Q: The target is a PqqD family protein from Knoellia: MKVQRRQDQVVDWLSRDGETIVLARRSIVRLSDVGAAVFALTERPVDIEDLARGLEAEFGPPGSGSALAATTDAVTELVRHGVVRRSE

The starting binder is a nanobody, numbered sequentially along its chain: QVQLVESGGALVQPGGSLRLSCAASGFSISNSRLRWYRQAPGKEREWVAGMSSYGDWLSYEDSVKGRFTISRDDARNTVYLQMNSLKPEDTAVYYCNVKNDDEYWGQGTQVTVSS

This is the structural model for those sequences.
Amino acid sequence: MKVQRRQDQVVDWLSRDGETIVLARRSIVRLSDVGAAVFALTERPVDIEDLARGLEAEFGPPGSGSALAATTDAVTELVRHGVVRRSE
Amino acid sequence: QVQLVESGGALVQPGGSLRLSCAASGFSISNSRLRWYRQAPGKEREWVAGMSSYGDWLSYEDSVKGRFTISRDDARNTVYLQMNSLKPEDTAVYYCNVKNDDEYWGQGTQVTVSS
């Protein structure tokens, strides 16, 4: 499974103070610092396990559950907002 | 002026508990990454626990998982580390770190676990 930024929907973005505001075609989405890291790492398609390793390197191993589970939750949220997509 | 001040370090017996506090003044901890580090004598400073800016990612070094809990109280502008089941290897100076566009460090508080 791969995750990629919805480049067809993303018009622009601004990052400041660990926050990222994404201007999509008809919406504005405020990302947490975890969401912003997913956004930054998915300019090109990335395997979700590689993405999880990247997030774990930045934020440390999660206190409960796995980095993959926490990454999947963050990706699911960004998919719901139309910022990233899943693919094979 | 801007500072972080840690408190709560003490001498405790193995199996004991402590709660460390880290009070920020001159800036807000809101929207900041929060971290605790520790440094034992003769060793490099090591990361212990972290919390992402929105608290949606909590992280712990393997040797403290299940024993330590990082938390925040934005209304009191304070970061906490609850330490349970303390072991002699937890003996160190503990440092609070807060990061947004800038990075802030406290001076540290000594924790000693000894029978």

A: No experiment stands behind these structures or outcomes; all are computed predictions.

Q: The first round is Arg35→Val/Ser52→Met. The binder's Arg35, in CDR1, only grazes target Glu58, while Ser52, in CDR2, rests against target Phe59. What does the pair do to affinity?

A: It reduces predicted affinity, so the starting design remains the incumbent. No reliable bound structure emerges. Lost charge or added bulk could be responsible, but the swaps cannot be separated.

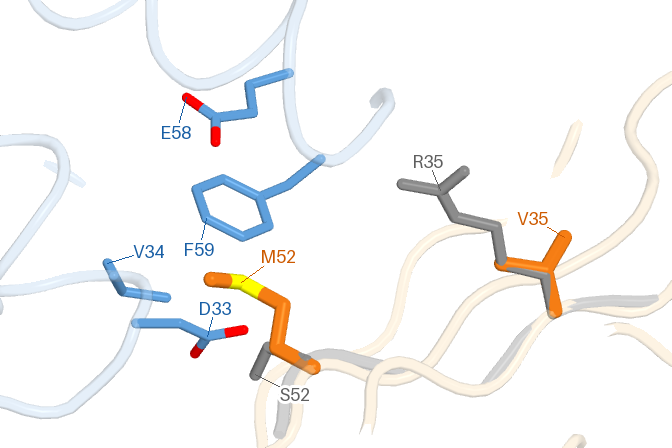
Arg35→Val/Ser52→Met, overlaid on the earlier pose near target Asp33, Val34, Glu58 and Phe59, with old side chains gray, new ones orange and target residues blue. Throughout, dashed lines are the polar contacts of just the one model drawn; the text goes by what most predictions agree on, which may be fewer bonds.

Q: Summarise the binding consequence of Ser52→Ile alone, at that same contact with target Phe59.

A: Predicted binding is reduced, and the swap is dropped. The binder's placement is uncertain. A hydrophobic side chain might seem to suit phenylalanine, but there may be too little room here.

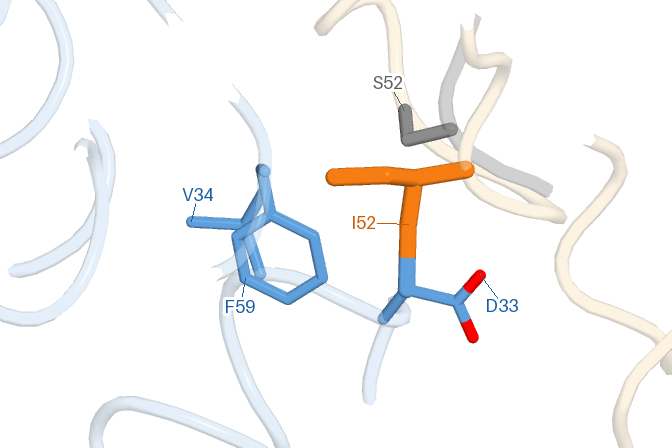
Ser52→Ile beside target Asp33, Val34 and Phe59.

Q: The binder's Tyr54, in CDR2, lies against target Ser32. Is the design a worse binder after Tyr54→Trp?

A: No, it is predicted to bind far better and becomes the incumbent. Trp54 covers target Arg30 and Leu31 as well as Ser32, and in CDR3, Asn100 now meets target Asp17 while Asp101 meets Arg16. The larger ring probably helps by burying more of the target's strand.

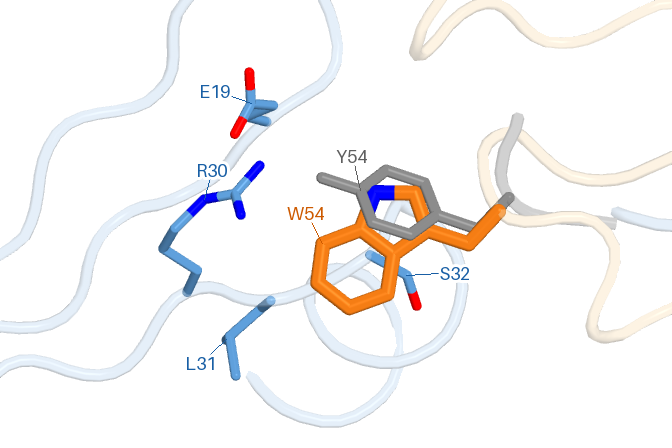
Tyr54→Trp with target Glu19, Arg30, Leu31 and Ser32.

Q: The binder's Asp101 touches target Arg16 and Asp17, hydrogen-bonding to the Asp17 backbone despite their like charges. In which direction does Asp101→Tyr push binding?

A: Predicted binding stays about level, so the incumbent holds. Tyrosine touches both residues but gives up the hydrogen bond, and framework Lys65 gains one to the backbone of target Pro62. Relief from repulsion may offset the lost bond.

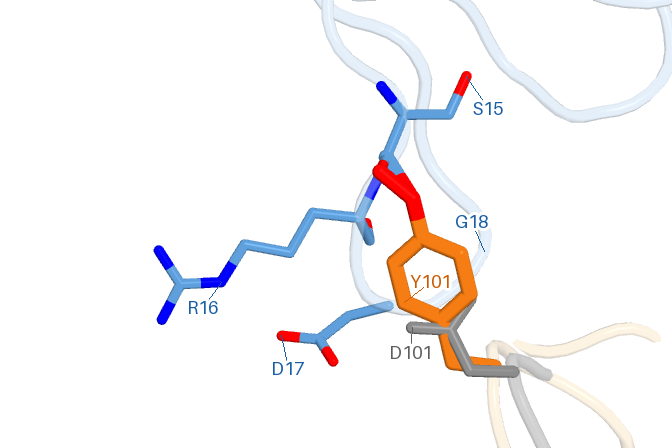
Asp101→Tyr near target Ser15, Arg16, Asp17 and Gly18.

Q: Characterise the outcome of Asp101→Asn, which puts a neutral residue of similar shape beside target Arg16 and Asp17.

A: Modelled binding is essentially unchanged, and Asp101 stays. Asparagine keeps the backbone hydrogen bond and adds one to the target's Asp17 side chain, but leaves Arg16. The chemistry looks tidier without any clear gain, suggesting that the repulsion costs little.

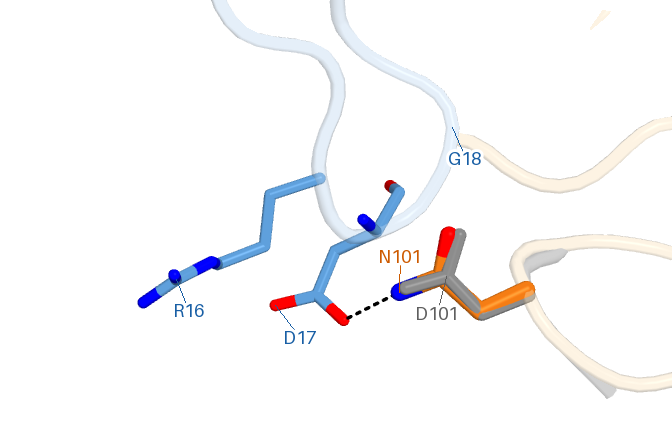
Asp101→Asn beside target Arg16, Asp17 and Gly18.

Q: What does Asp101→Ala do to affinity, with only a methyl group facing that pair?

A: It leaves predicted affinity about the same and is not kept. Alanine still touches target Asp17, Asn100 loses its contact there, and Lys65 again bonds to the target's Pro62 backbone. With acidic, aromatic, amide and small residues faring alike, position 101 seems to contribute little.

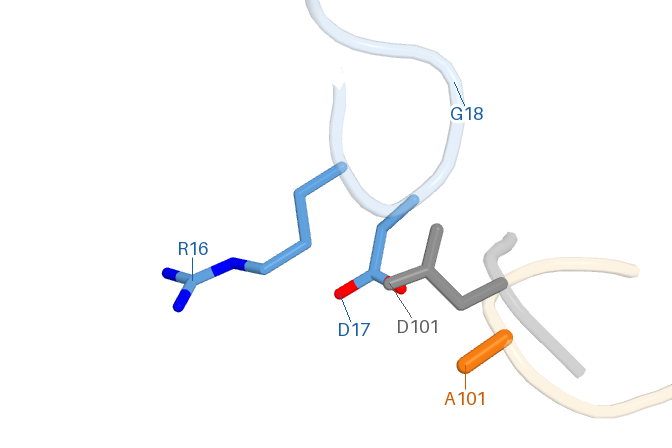
Asp101→Ala beside target Arg16, Asp17 and Gly18.

Q: Summarise the consequence of Ser52→Arg, back where the binder's serine meets target Phe59.

A: Predicted binding is greatly reduced, and the incumbent stands. The model cannot place the binder with confidence. Arginine could in principle pair with nearby target Asp33, but its bulk probably does not fit.

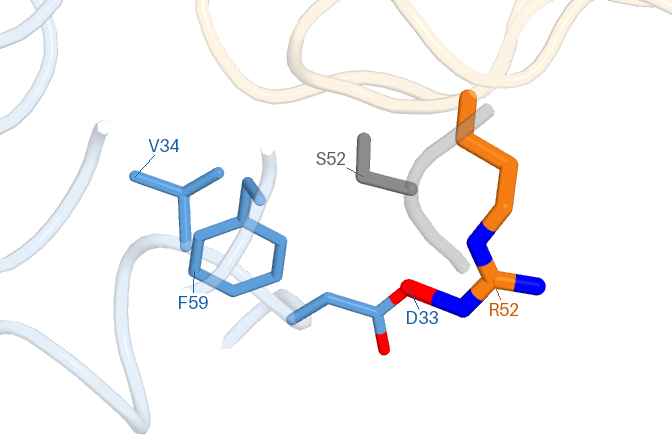
Ser52→Arg near target Asp33, Val34 and Phe59.

Q: The binder's Ser59, in CDR2, hydrogen-bonds to the backbone of target Phe59 and sits against Gly60. Is the design worse than the incumbent after Ser59→Ile?

A: Yes, it is predicted to bind far worse and is set aside. No dependable pose is found. Isoleucine has no hydroxyl to offer the target's backbone, and its branched side chain may crowd the loop.

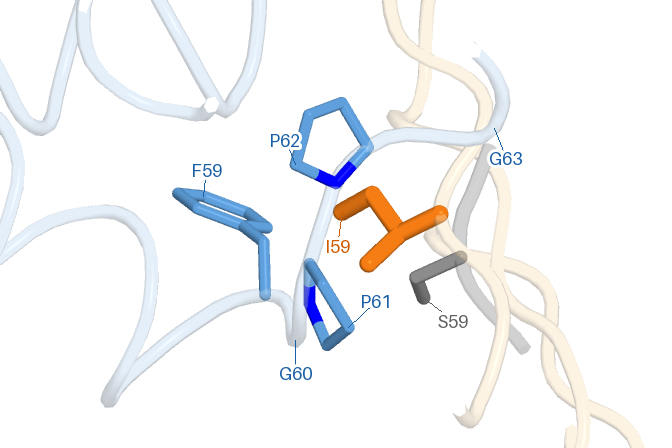
Ser59→Ile along the target loop from Phe59 to Gly63.

Q: In which direction does Ser52→Val push binding, as a more modest enlargement against target Phe59?

A: Steeply downward in the prediction, so serine stays. Again the bound arrangement is unresolved. Every replacement tried here is larger than serine and lacks its hydroxyl, so tight space, a need for that group, or both could explain the pattern.

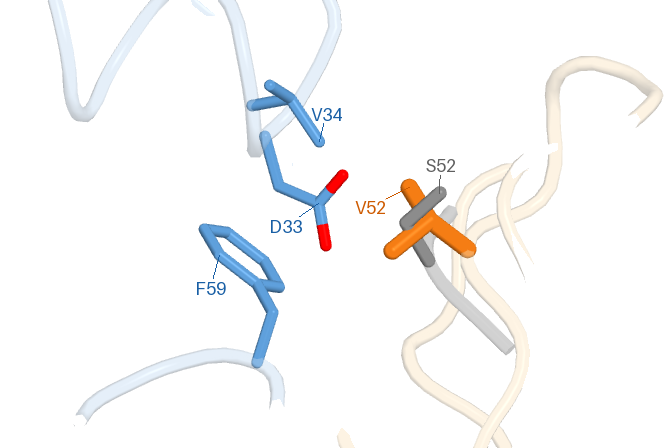
Ser52→Val, overlaid on the earlier pose near target Asp33, Val34 and Phe59.

Q: Characterise the outcome of Trp54→Ser, where the binder's ring spans target Arg30, Leu31 and Ser32.

A: Predicted binding is severely impaired, and Trp54 is retained. Serine merely brushes target Ser32 and Asp33. The binder's Ser53 also loses its bond to the Asp33 backbone, Asp56 moves away from Asp33, and Asp101 leaves target Arg16. The ring appears both to cover surface and to seat the surrounding loops.

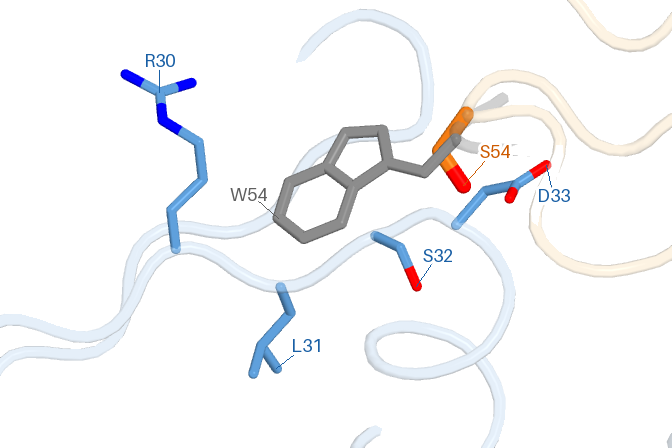
Trp54→Ser with target Arg30, Leu31, Ser32 and Asp33.

Q: The binder's Arg33, in CDR1, forms salt bridges with target Asp33 and Glu58 and leans on Phe59. What does Arg33→Lys do to affinity?

A: It lowers predicted affinity, leaving the incumbent in place. Lysine keeps the Glu58 bridge but only touches Asp33 and loses Phe59. The binder's Asn100 and Asp101 also lose contact with target Asp17 and Arg16, respectively. Lysine's compact amine probably cannot span both acids as arginine's broad tip does.

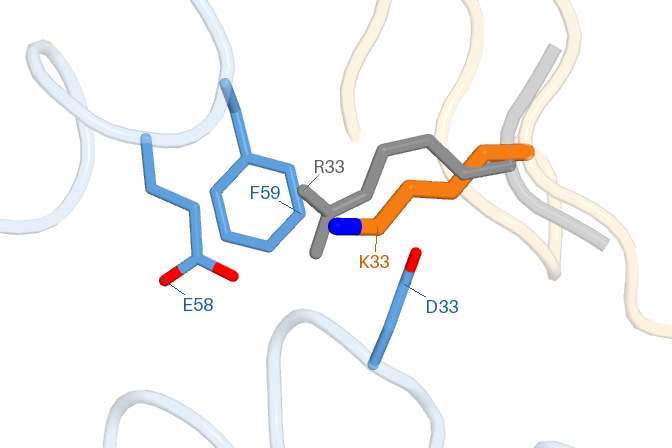
Arg33→Lys among target Asp33, Glu58 and Phe59.

Q: Summarise the consequence of Asn31→His/Ser59→Ile. The binder's Asn31, in CDR1, touches and hydrogen-bonds to target Glu19, and Ser59 bonds to the target's Phe59 backbone.

A: Predicted binding falls sharply, with no trustworthy pose, and neither swap is kept. Ser59→Ile does similar damage alone, so histidine offers no evident rescue, and its own effect remains unknown.

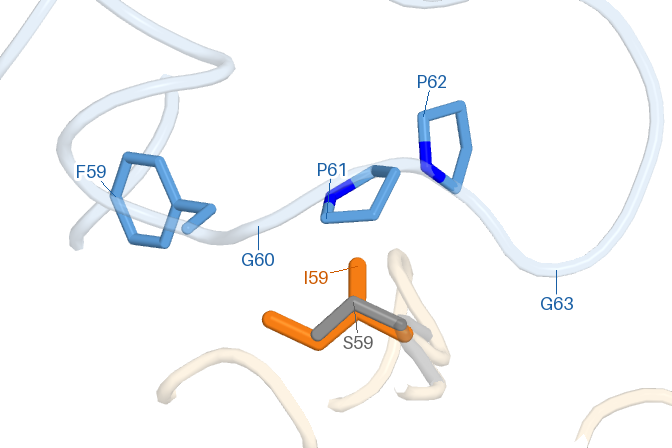
Ser59→Ile, overlaid on the earlier pose along target Phe59 to Gly63.

Q: Is the design worse after Arg33→Lys/Asp56→Ser? The binder's Arg33 bridges target Asp33 and Glu58, while Asp56, in CDR2, sits near the like charge of target Asp33.

A: Yes, it is expected to bind far worse, and the incumbent stays. The complex is not reliably modelled. Lysine alone costs less, which suggests that losing Asp56 adds harm in this combination despite removing a repulsion. The contacts do not show why.

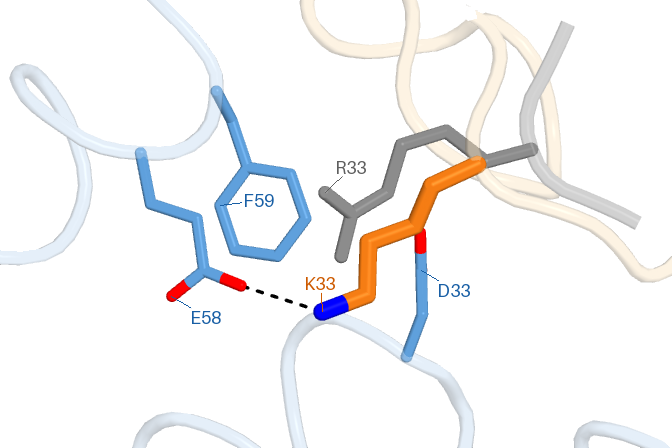
Arg33→Lys near target Asp33, Glu58 and Phe59.

Q: In which direction does Arg33→Tyr/Trp57→Leu push binding? The binder's Arg33 holds those same acids. Its Trp57, in CDR2, nestles among target Val34, Leu55, Phe59, Pro62, Ala67 and Ala70 and hydrogen-bonds to the Gly60 backbone.

A: Far downward in the prediction, so both swaps are discarded. No convincing pose results. Leucine would fill less of that hydrophobic pocket and cannot make the ring's hydrogen bond, but tyrosine also removes the salt bridges, so neither can be singled out.

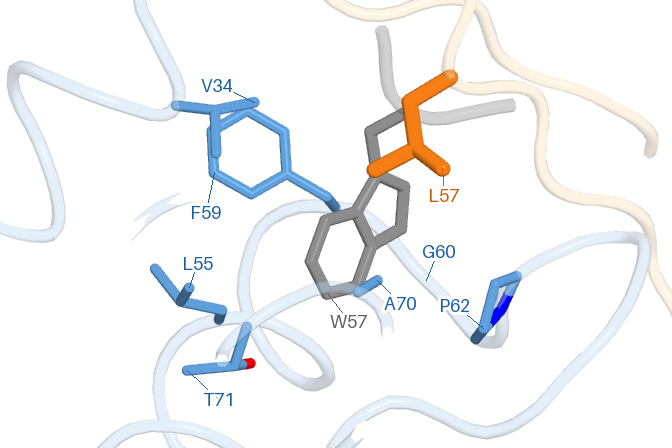
Trp57→Leu, overlaid on the earlier pose among target Val34, Leu55, Phe59, Gly60, Pro62, Ala70 and Thr71.

Q: Characterise the outcome of Arg33→Ser/Ser53→Asn. The binder's Arg33 engages target Asp33, Glu58 and Phe59, while Ser53, in CDR2, touches target Asp33 and hydrogen-bonds to its side chain and backbone.

A: Predicted binding improves, making this the incumbent. Ser33 scarcely reaches the target, but Asn53 stays bonded to Asp33 and adds a bond to the backbone of target Gly18. The binder's Arg35 now forms a salt bridge and a backbone hydrogen bond with target Glu58, and framework Trp47 trades target Pro61 for Phe59. Asparagine's reach may help, and a small residue at 33 may let Arg35 step in, though neither swap is tested alone.

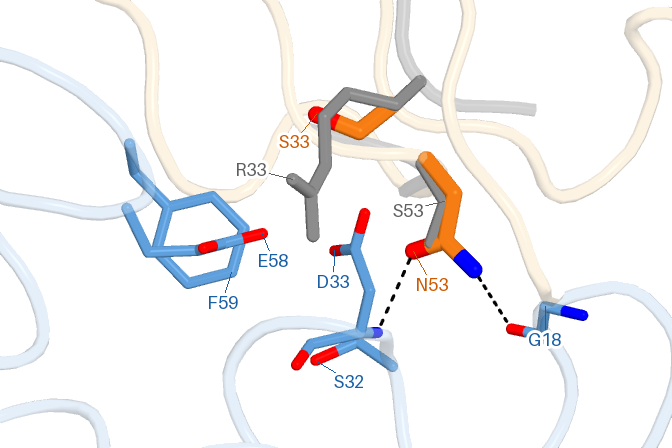
Arg33→Ser/Ser53→Asn with target Gly18, Ser32, Asp33, Glu58 and Phe59.

Q: What does Trp54→Tyr/Lys99→Arg do to affinity? The binder's Trp54 covers target Arg30 through Ser32, and Lys99, in CDR3, forms a salt bridge with target Glu58.

A: It greatly reduces predicted affinity, and the incumbent holds. Arg99 keeps the bridge, while Tyr54 touches only Ser32. Undoing the earlier gain at 54 is the likelier cause, although arginine's effect is not isolated.

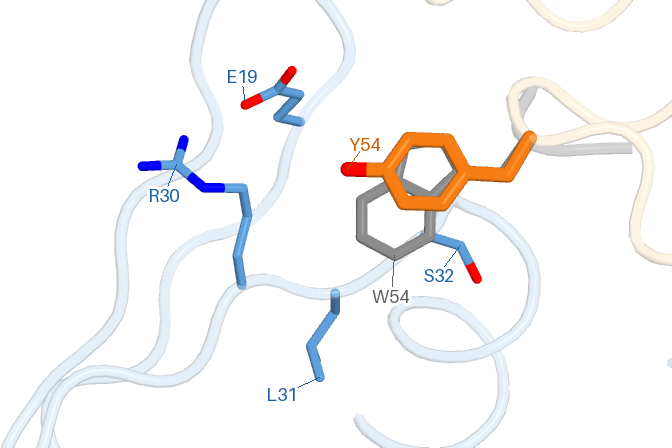
Trp54→Tyr with target Glu19, Arg30, Leu31 and Ser32.

Q: Which design is best overall?

A: The one carrying Arg33→Ser/Ser53→Asn/Tyr54→Trp, which has a confidently modelled interface and is predicted to bind far better than the start: QVQLVESGGALVQPGGSLRLSCAASGFSISNSSLRWYRQAPGKEREWVAGMSNWGDWLSYEDSVKGRFTISRDDARNTVYLQMNSLKPEDTAVYYCNVKNDDEYWGQGTQVTVSS

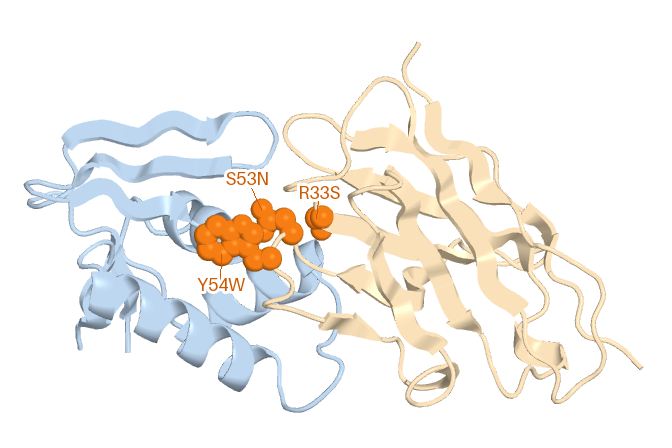
The whole final complex, with the target pale blue, the binder pale orange and the changed side chains as orange spheres.

Q: What does this target want from a binder?

A: The predictions favor an interface built around CDR2. The best evidence is for tryptophan at binder position 54, covering target Arg30 through Ser32, and small serines at 52 and 59, against target Phe59 and the following loop. Trp57 fills the hydrophobic pocket and looks important, though it is never changed alone. The backbones of the binder's Leu58 and Tyr60 bond to target Gly63 and Pro61.

Around that core, the best model has Asn53, paired with Ser33, reaching target Gly18 and Asp33, while positive Arg35 and Lys99 meet target Glu58. Position 101 tolerates varied side chains.

The predictions argue against larger residues at 52, isoleucine at 59, smaller residues at 54 and lysine at 33. They also give no support for removing Asp56 or Asp101 merely because each sits near a like charge.